The surface this binder covers joins the target's acidic N-terminal stretch, the edge of a β-sheet and a largely nonpolar helical patch. The target is the alphaproteobacterial UPF0235 protein SAMN05421742_103105, and the binder is a nanobody, numbered sequentially rather than by an antibody scheme. All structures and mutation effects here come from computer prediction, not measurement.

Target: MDDLPISPAGDGVRLRVKLAPRASRNALGAIAADADGRALLKCSVTAPPADGAANAALVRLLAKSLDLPKSAITITAGQSDRLKTLHLAGAPEELMRRLPPLLGKDRR

Starting nanobody: EVQLVESGGGLVQTGDSLRLSCAASGSISLVLISAWFRQAPGKQRELVARVDYFGLIKYADFAKVRFTISRDTAKQTVYLQMSSLRPEDTAVYYCAVNVLWKDYWGQGTQVTVSS

Modelled complex:
């Protein structure tokens, strides 16, 4: 379970992200493994890494990309780190059915 | 309600290759992980290889060079290509999948490698 970038957690799902601020565009990137072999979603935002700006941009990007309200998305770890853990509120079984295809969506 | 059927096992000689297949049927919605395990007599079942929904693959150390896991999602089939087989590879090989956080196992296929 911990090997996947997304997993059930409480009243939603946990998502692991590596954020790249000051990027050329706001986009979901590839799924990749970290040094421990645990998978994470790479995300890019144009916002600077300044306190709060990149995090706010990440939440907006995820809300749009995953069709979730911003209020359902909380950064639970790594607020000052590019490696972040987020909680996405909702029915865990429905989110785990719906979200993995969106995370693995190929570039069109 | 997922059923898994392994095939492709048998008796082969040292140095031979085999391709194992695992066909999945039943109520298959989203396969998060597909894996091969093996168990030799008197030994614990051990991971051979796994691939997740996103295409990330992990191999046991003994399998990294000689074995390849792959899948055909259209056929709901996962494969294990085994090359340069050795007598210590003799075991029952099990297919396993995780569908929406529930694990399903096949009944296994015997691979026997003679010296």
């Amino acid at each position: 379970m911990d090997d996947l970038p997304i997993s059930p957690a409480g009243d939603g799902v946990r998502l692991r992200v590596k954020l790249a601020p000051r990027a050329s565009r706001n986009a979901l990137g590839a799924i990749a493994a970290d040094a421990d072999g645990r998978a994470l979603l790479k995300c890019s935002v144009t916002a600077p890494p300044a306190d709060g700006a990149a995090n706010a941009a990440l939440v907006r990007l995820l809300a749009k990309s995953l069709d979730l309200p911003k209020s359902a998305i909380t950064i639970t770890a790594g607020q000052s780190d590019r490696l972040k853990t987020l909680h996405l509120a909702g029915a865990p079984e429905e989110l785990m059915r719906r979200l993995p295809p969106l995370l693995g969506k190929d570039r069109r | 309600e997922v059923q898994l059927v392994e095939s492709g096992g048998g008796l082969v000689q040292t140095g031979d290759s085999l391709r194992l297949s695992c066909a999945a049927s039943g109520s298959i919605s989203l396969v998060l992980i597909s894996a091969w395990f093996r168990q030799a007599p008197g030994k614990q079942r051990e991971l051979v290889a796994r691939v997740d929904y996103f295409g990330l693959i992990k191999y046991a150390d003994f399998a990294k060079v000689r074995f390849t896991i792959s899948r055909d999602t259209a056929k709901q089939t996962v494969y294990l290509q085994m090359s340069s087989l050795r007598p210590e590879d003799t075991a029952v090989y099990y297919c396993a999948v995780n569908v929406l956080w529930k694990d399903y196992w096949g009944q296994g296929t015997q691979v026997t490698v003679s010296s």

Each design is built on, and compared with, the best so far, called the incumbent.

## Design 1: L30Y

Q: Is the L30Y variant predicted to bind the target more tightly than the incumbent does?

A: No, less tightly. The binder's Leu30, in CDR1, rests against the target's Arg97 and Pro100. With tyrosine, the binder cannot be placed reliably. A long, rigid ring may fit this helical surface less well than a branched aliphatic group.

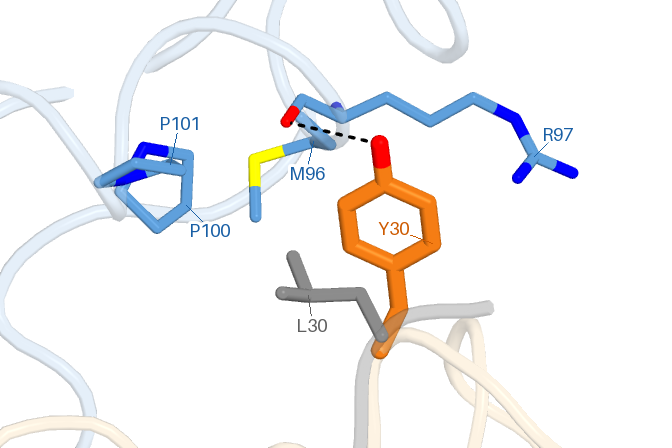
L30Y by the target's Arg97 and Pro100, with the old side chain gray, the new one orange and target residues blue. Here and below, any dashes link polar atoms that lie close in one sampled model; the description keeps to bonds found in a majority of the models.

## Design 2: L100D

Q: With L100D, is predicted binding tightened or loosened?

A: Loosened, by the look of it. The binder's Leu100, in CDR3, lies against the target's Arg97. Aspartate might in principle pair with that arginine, but the complex becomes uncertain. Leucine probably offers nonpolar contact that a short, charged group cannot replace.

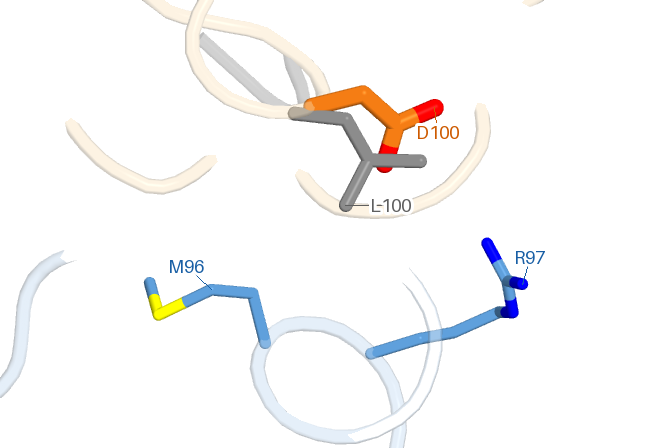
L100D near the target's Met96 and Arg97.

## Design 3: N98W

Q: What is N98W expected to do to binding?

A: Likely diminish it greatly. The binder's Asn98, in CDR3, only grazes the target's Met1, and tryptophan leaves no dependable binding position. So light a contact explains little, though the large ring could disturb the loop itself.

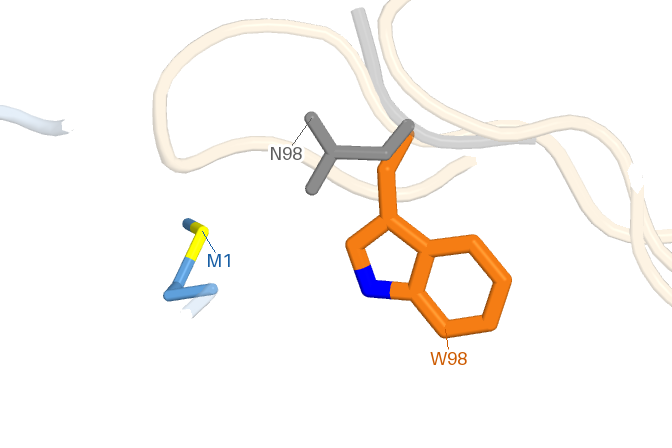
N98W, overlaid on the earlier design's pose, near the target's Met1.

## Design 4: W101L

Q: What is the expected affinity change for the W101L variant?

A: An increase. The binder's Trp101, in CDR3, touches the target's Leu4, Ser7, Pro8 and Met96. Leucine keeps Pro8 and Met96, gives up the other two and reaches Glu93, while the binder's Leu32 also meets Met96. The smaller side chain may let the loops settle closer to the helix. W101L is carried forward.

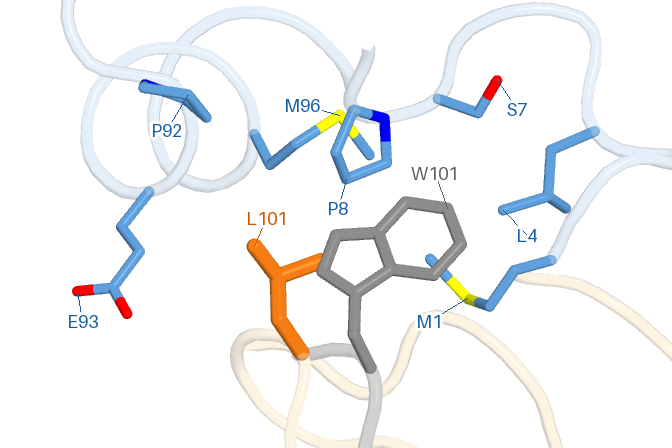
W101L among the target's Leu4, Ser7, Pro8, Glu93 and Met96.

## Design 5: L100F

Q: Can you tell me what L100F does to predicted affinity?

A: It lowers it sharply. Phenylalanine touches the target's Arg97 just as the binder's Leu100 does, so the contacts do not explain the drop. Since aspartate also loses here, leucine's shape may matter as well as its nonpolar character.

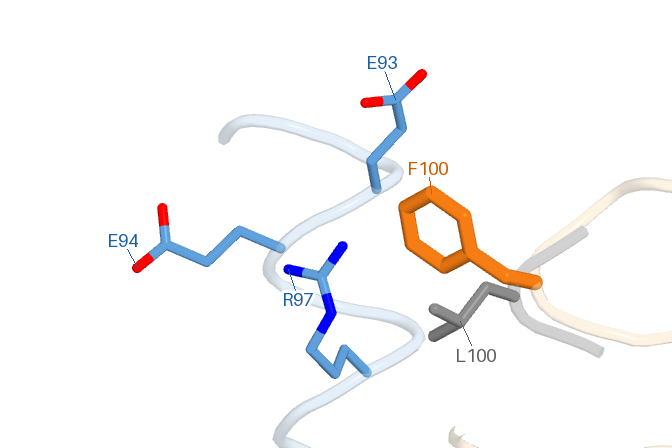
L100F by the target's Glu93, Glu94 and Arg97.

## Design 6: L32V and F54L

Q: Is the variant with L32V and F54L predicted to strengthen or weaken binding?

A: It is predicted to weaken it greatly. The binder's Leu32, in CDR1, touches the target's Met96, while Phe54, in CDR2, nestles among the target's Pro5, Ile6, Ile31, Pro100, Leu103 and Gly104. With both shrunk, no convincing arrangement emerges. The hydrophobic center may be underfilled, but neither mutation can be blamed alone.

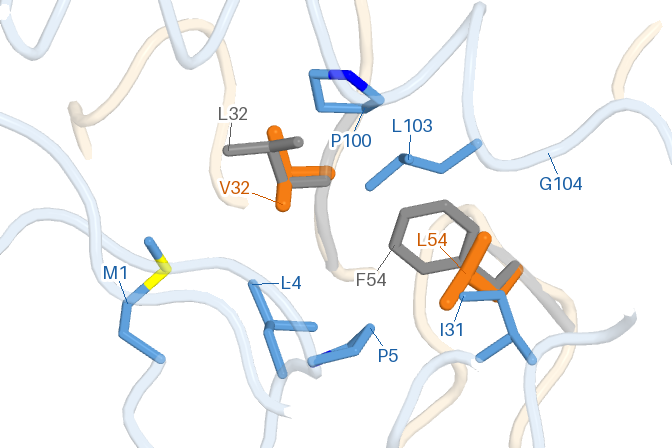
L32V and F54L, overlaid on the earlier design's pose, near the target's Leu4, Pro5, Ile31, Pro100 and Leu103.

## Design 7: L32W

Q: Should the L32W variant, as modelled, bind more tightly than the incumbent?

A: No, far less tightly. The binder's Leu32 lies against the target's Met96, and with tryptophan the docking becomes unreliable. There is plausibly too little room between the proteins for a double ring.

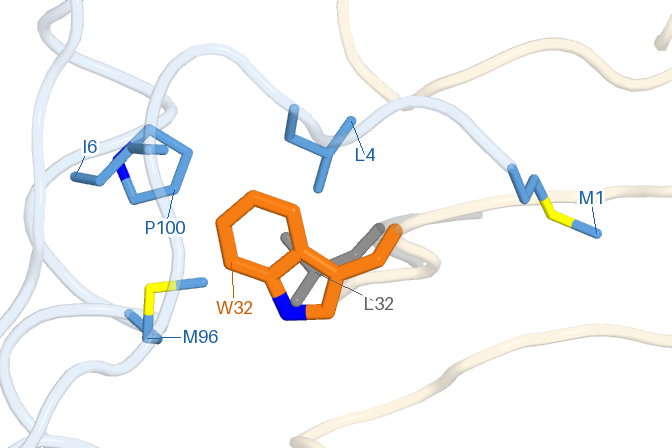
L32W near the target's Leu4, Met96 and Pro100.

## Design 8: I33F and R50N

Q: With I33F and R50N, is modelled binding tightened or loosened?

A: Much loosened, it appears. The binder's Ile33, in CDR1, contacts the target's Met1. Its Arg50, in CDR2, only brushes Met1, Asp3 and Leu4 in the incumbent, although it forms a salt bridge with Asp3 in the starting design. The variant's placement is uncertain. Added bulk or the loss of positive charge beside an acidic segment could be responsible.

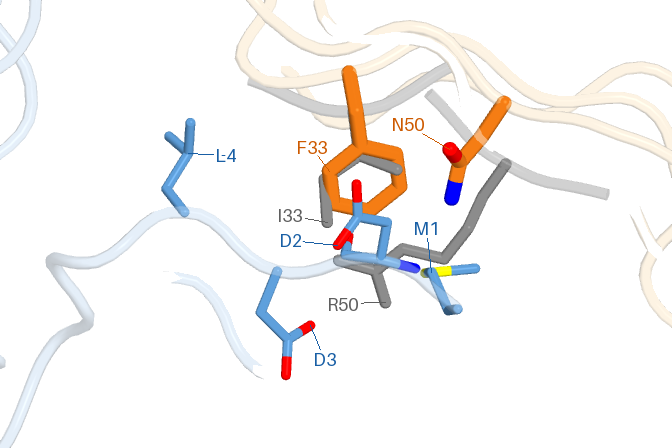
I33F and R50N beside the target's Met1, Asp2, Asp3 and Leu4.

## Design 9: Y53H and K58Y

Q: What are Y53H and K58Y together predicted to do to binding?

A: Likely diminish it severely. In CDR2, the binder's Tyr53 covers the target's Pro100 and Pro101, and its Lys58 forms a salt bridge with the target's Asp3. The variant has no trustworthy pose. It shrinks the ring and removes the lysine's charge at once, so the costs cannot be separated.

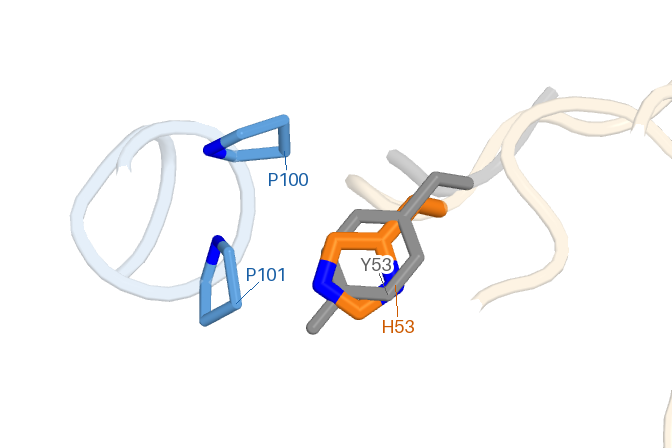
Y53H beside the target's Pro100 and Pro101.

## Design 10: Y53L

Q: What affinity change is expected for the Y53L variant?

A: A large decrease. When leucine replaces the binder's Tyr53, which lies over the target's Pro100 and Pro101, the complex is poorly defined. Aromatic faces stack well against proline rings, and being nonpolar is apparently not enough.

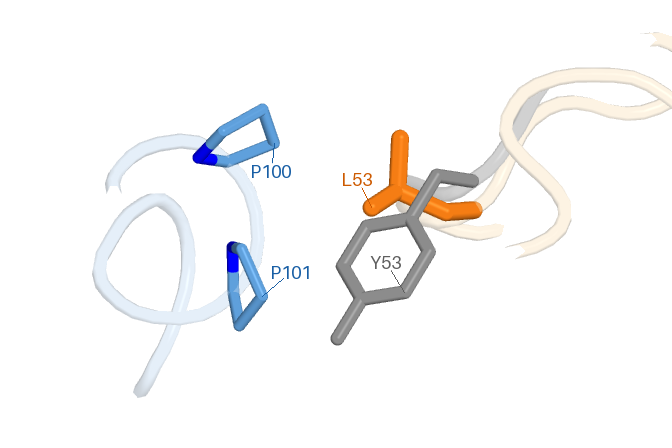
Y53L against the target's Pro100 and Pro101.

## Design 11: Y53S

Q: What does Y53S do to computed affinity?

A: It lowers it steeply, and the binder's position is again in doubt. Serine keeps a hydroxyl but lacks the ring that reaches the target's Pro100 and Pro101. Taken with leucine, this suggests that binder position 53 depends on a broad aromatic face.

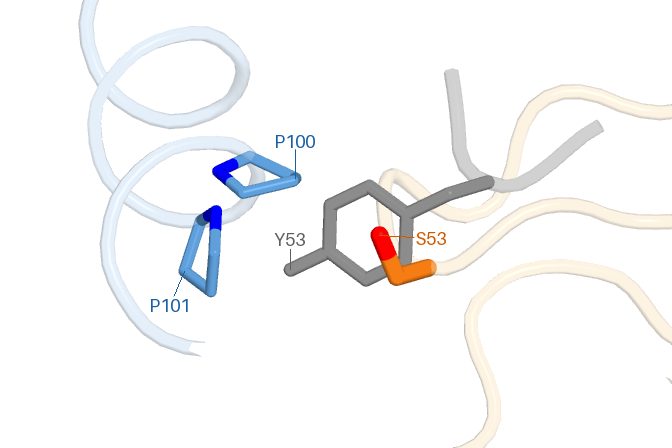
Y53S near the target's Pro100 and Pro101.

## Design 12: D52S

Q: Is the D52S variant predicted to strengthen or weaken binding?

A: It is predicted to strengthen it. The binder's Asp52, in CDR2, touches the target's Leu4, whereas serine touches Asp3. Removing a negative charge near that aspartate probably eases repulsion. CDR1 adjusts too: Leu30 gains the target's Pro101, Ile33 gains Asp3, and Leu32 trades Met96 for Leu4. D52S joins W101L in the incumbent.

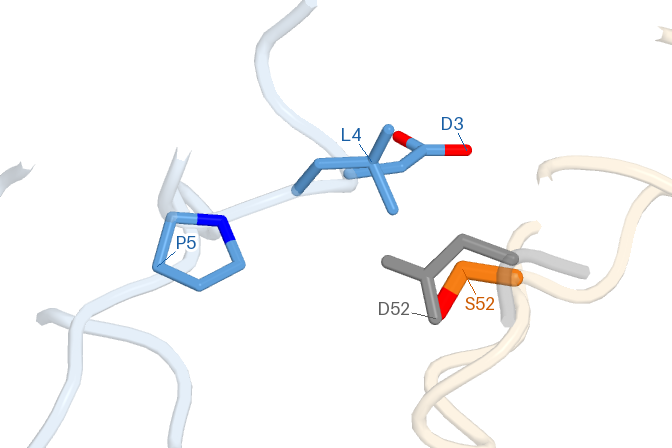
D52S beside the target's Asp3, Leu4 and Pro5.

## Design 13: L30F

Q: Is the L30F variant expected to bind more tightly than the incumbent?

A: No, less tightly. The binder's Leu30 now spans the target's Arg97, Pro100 and Pro101, but phenylalanine retains only Arg97. Tyrosine also loses here, which points to ring shape, rather than the hydroxyl, as the likely problem.

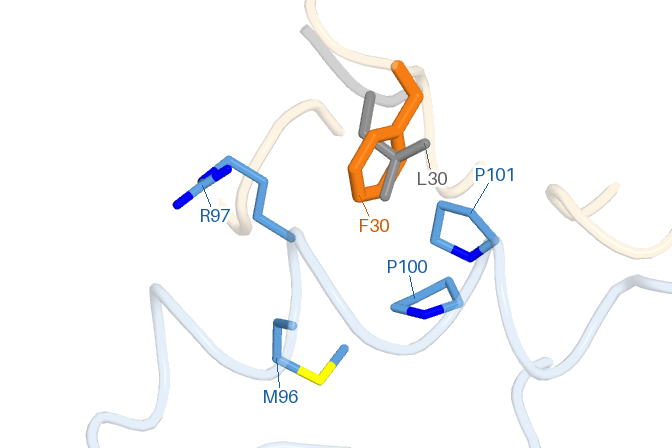
L30F by the target's Arg97, Pro100 and Pro101.

## Design 14: L56Y

Q: With L56Y, is computed binding tightened or loosened?

A: Considerably loosened, by the look of it. The binder's Leu56, in CDR2, sits against Ala39 on the target's sheet. Tyrosine gives up that contact and touches Asp3 instead. The ring may be too large for the spot, leaving a small nonpolar patch uncovered.

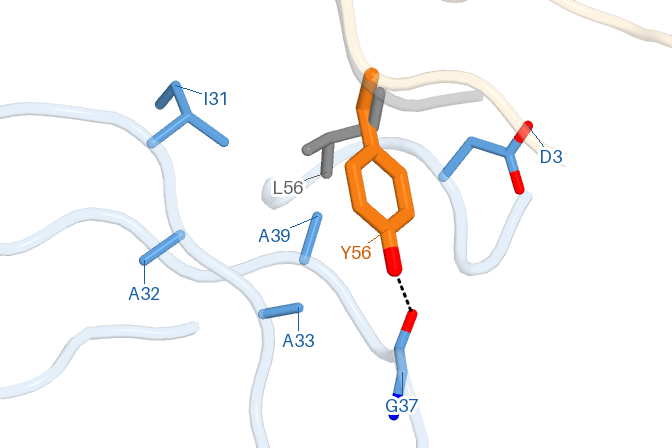
L56Y near the target's Asp3, Ile31 and Ala39.

## Design 15: L32N and L101F

Q: What are L32N and L101F expected to do to binding?

A: Likely diminish it a great deal. The binder's Leu32 contacts the target's Leu4 and Pro100, and its Leu101 contacts Pro8 and Met96. The variant cannot be docked with confidence. A polar amide among nonpolar neighbors, or a ring restored at position 101, could each cost binding, but neither is tested alone.

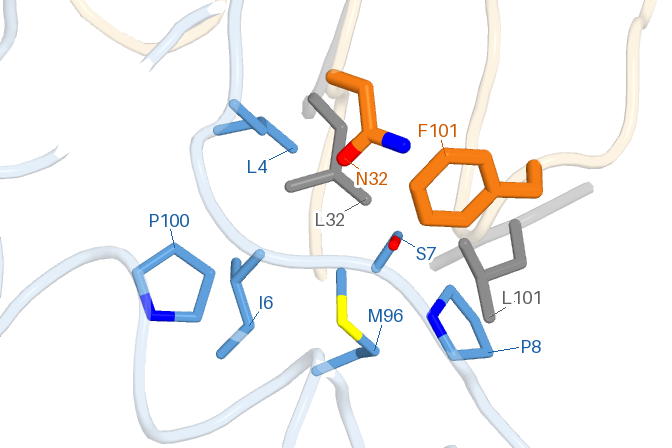
L32N and L101F among the target's Leu4, Pro8, Met96 and Pro100.

## Design 16: F54Y and I57T

Q: What is the expected affinity change with F54Y and I57T?

A: An increase. Like the binder's Phe54, tyrosine contacts the target's Leu4, Pro5, Ile31, Pro100 and Leu103. It loses Gly104 but adds a hydrogen bond to the Pro100 backbone. Binder position 57, also in CDR2, makes no lasting target contact as either isoleucine or threonine. Elsewhere, the binder's Ile33 loses Met1 and its Tyr53 loses Pro100. The hydrogen bond is a plausible source of the gain, but the mutations are not separated. Both are carried forward.

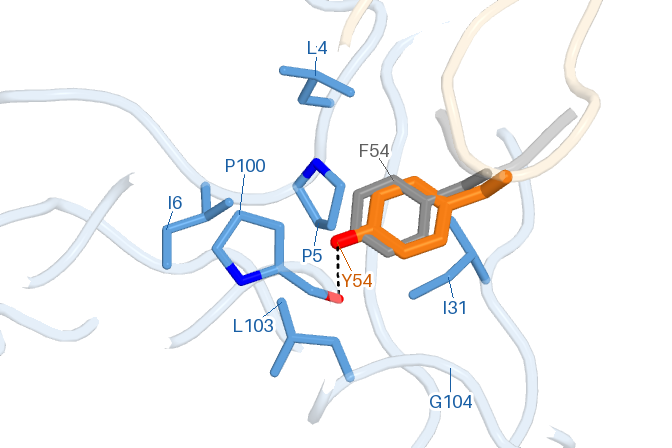
F54Y among the target's Leu4, Pro5, Ile31, Pro100, Leu103 and Gly104.

## The resulting nanobody

The best design overall is design 16, carrying D52S, F54Y, I57T and W101L. It is predicted to bind far better than the starting nanobody, with moderate confidence in the modelled interface.

Final nanobody: EVQLVESGGGLVQTGDSLRLSCAASGSISLVLISAWFRQAPGKQRELVARVSYYGLTKYADFAKVRFTISRDTAKQTVYLQMSSLRPEDTAVYYCAVNVLLKDYWGQGTQVTVSS

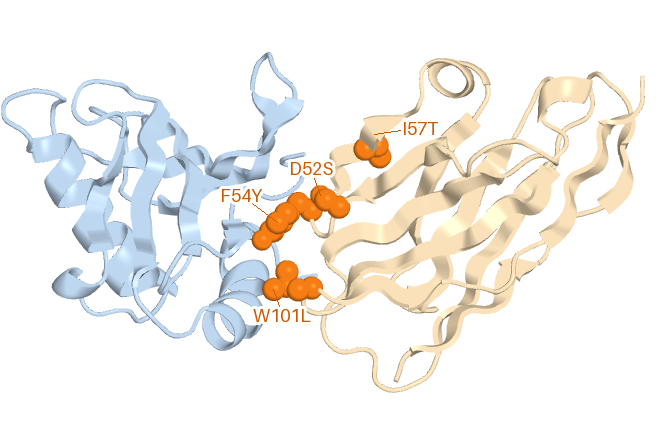
The final complex, with the target pale blue, the binder pale orange and the mutated side chains as orange spheres.

## What the target wants

The predictions favor aromatic rings at binder positions 53 and 54. Tyr53 meets the target's Pro101, while Tyr54 fills the hydrophobic patch around Ile31, Pro100 and Leu103. Around them, they favor leucines: binder position 30 against the target's Arg97 and helical prolines, 32 against Leu4 and Pro100, 56 against Ala39, 100 against Arg97, and 101 against Pro8 and Met96.

Near the target's Asp3, the favored design has a small, neutral serine at binder position 52 and keeps Arg50 and Lys58. Both form salt bridges with Asp3, and Lys58 also hydrogen-bonds to the target's Gly37 backbone, though neither is mutated alone.

The predictions argue against aspartate at binder positions 52 and 100, removing the ring at 53, and the aromatic residues tried at 30, 32, 56, 98, 100 and 101.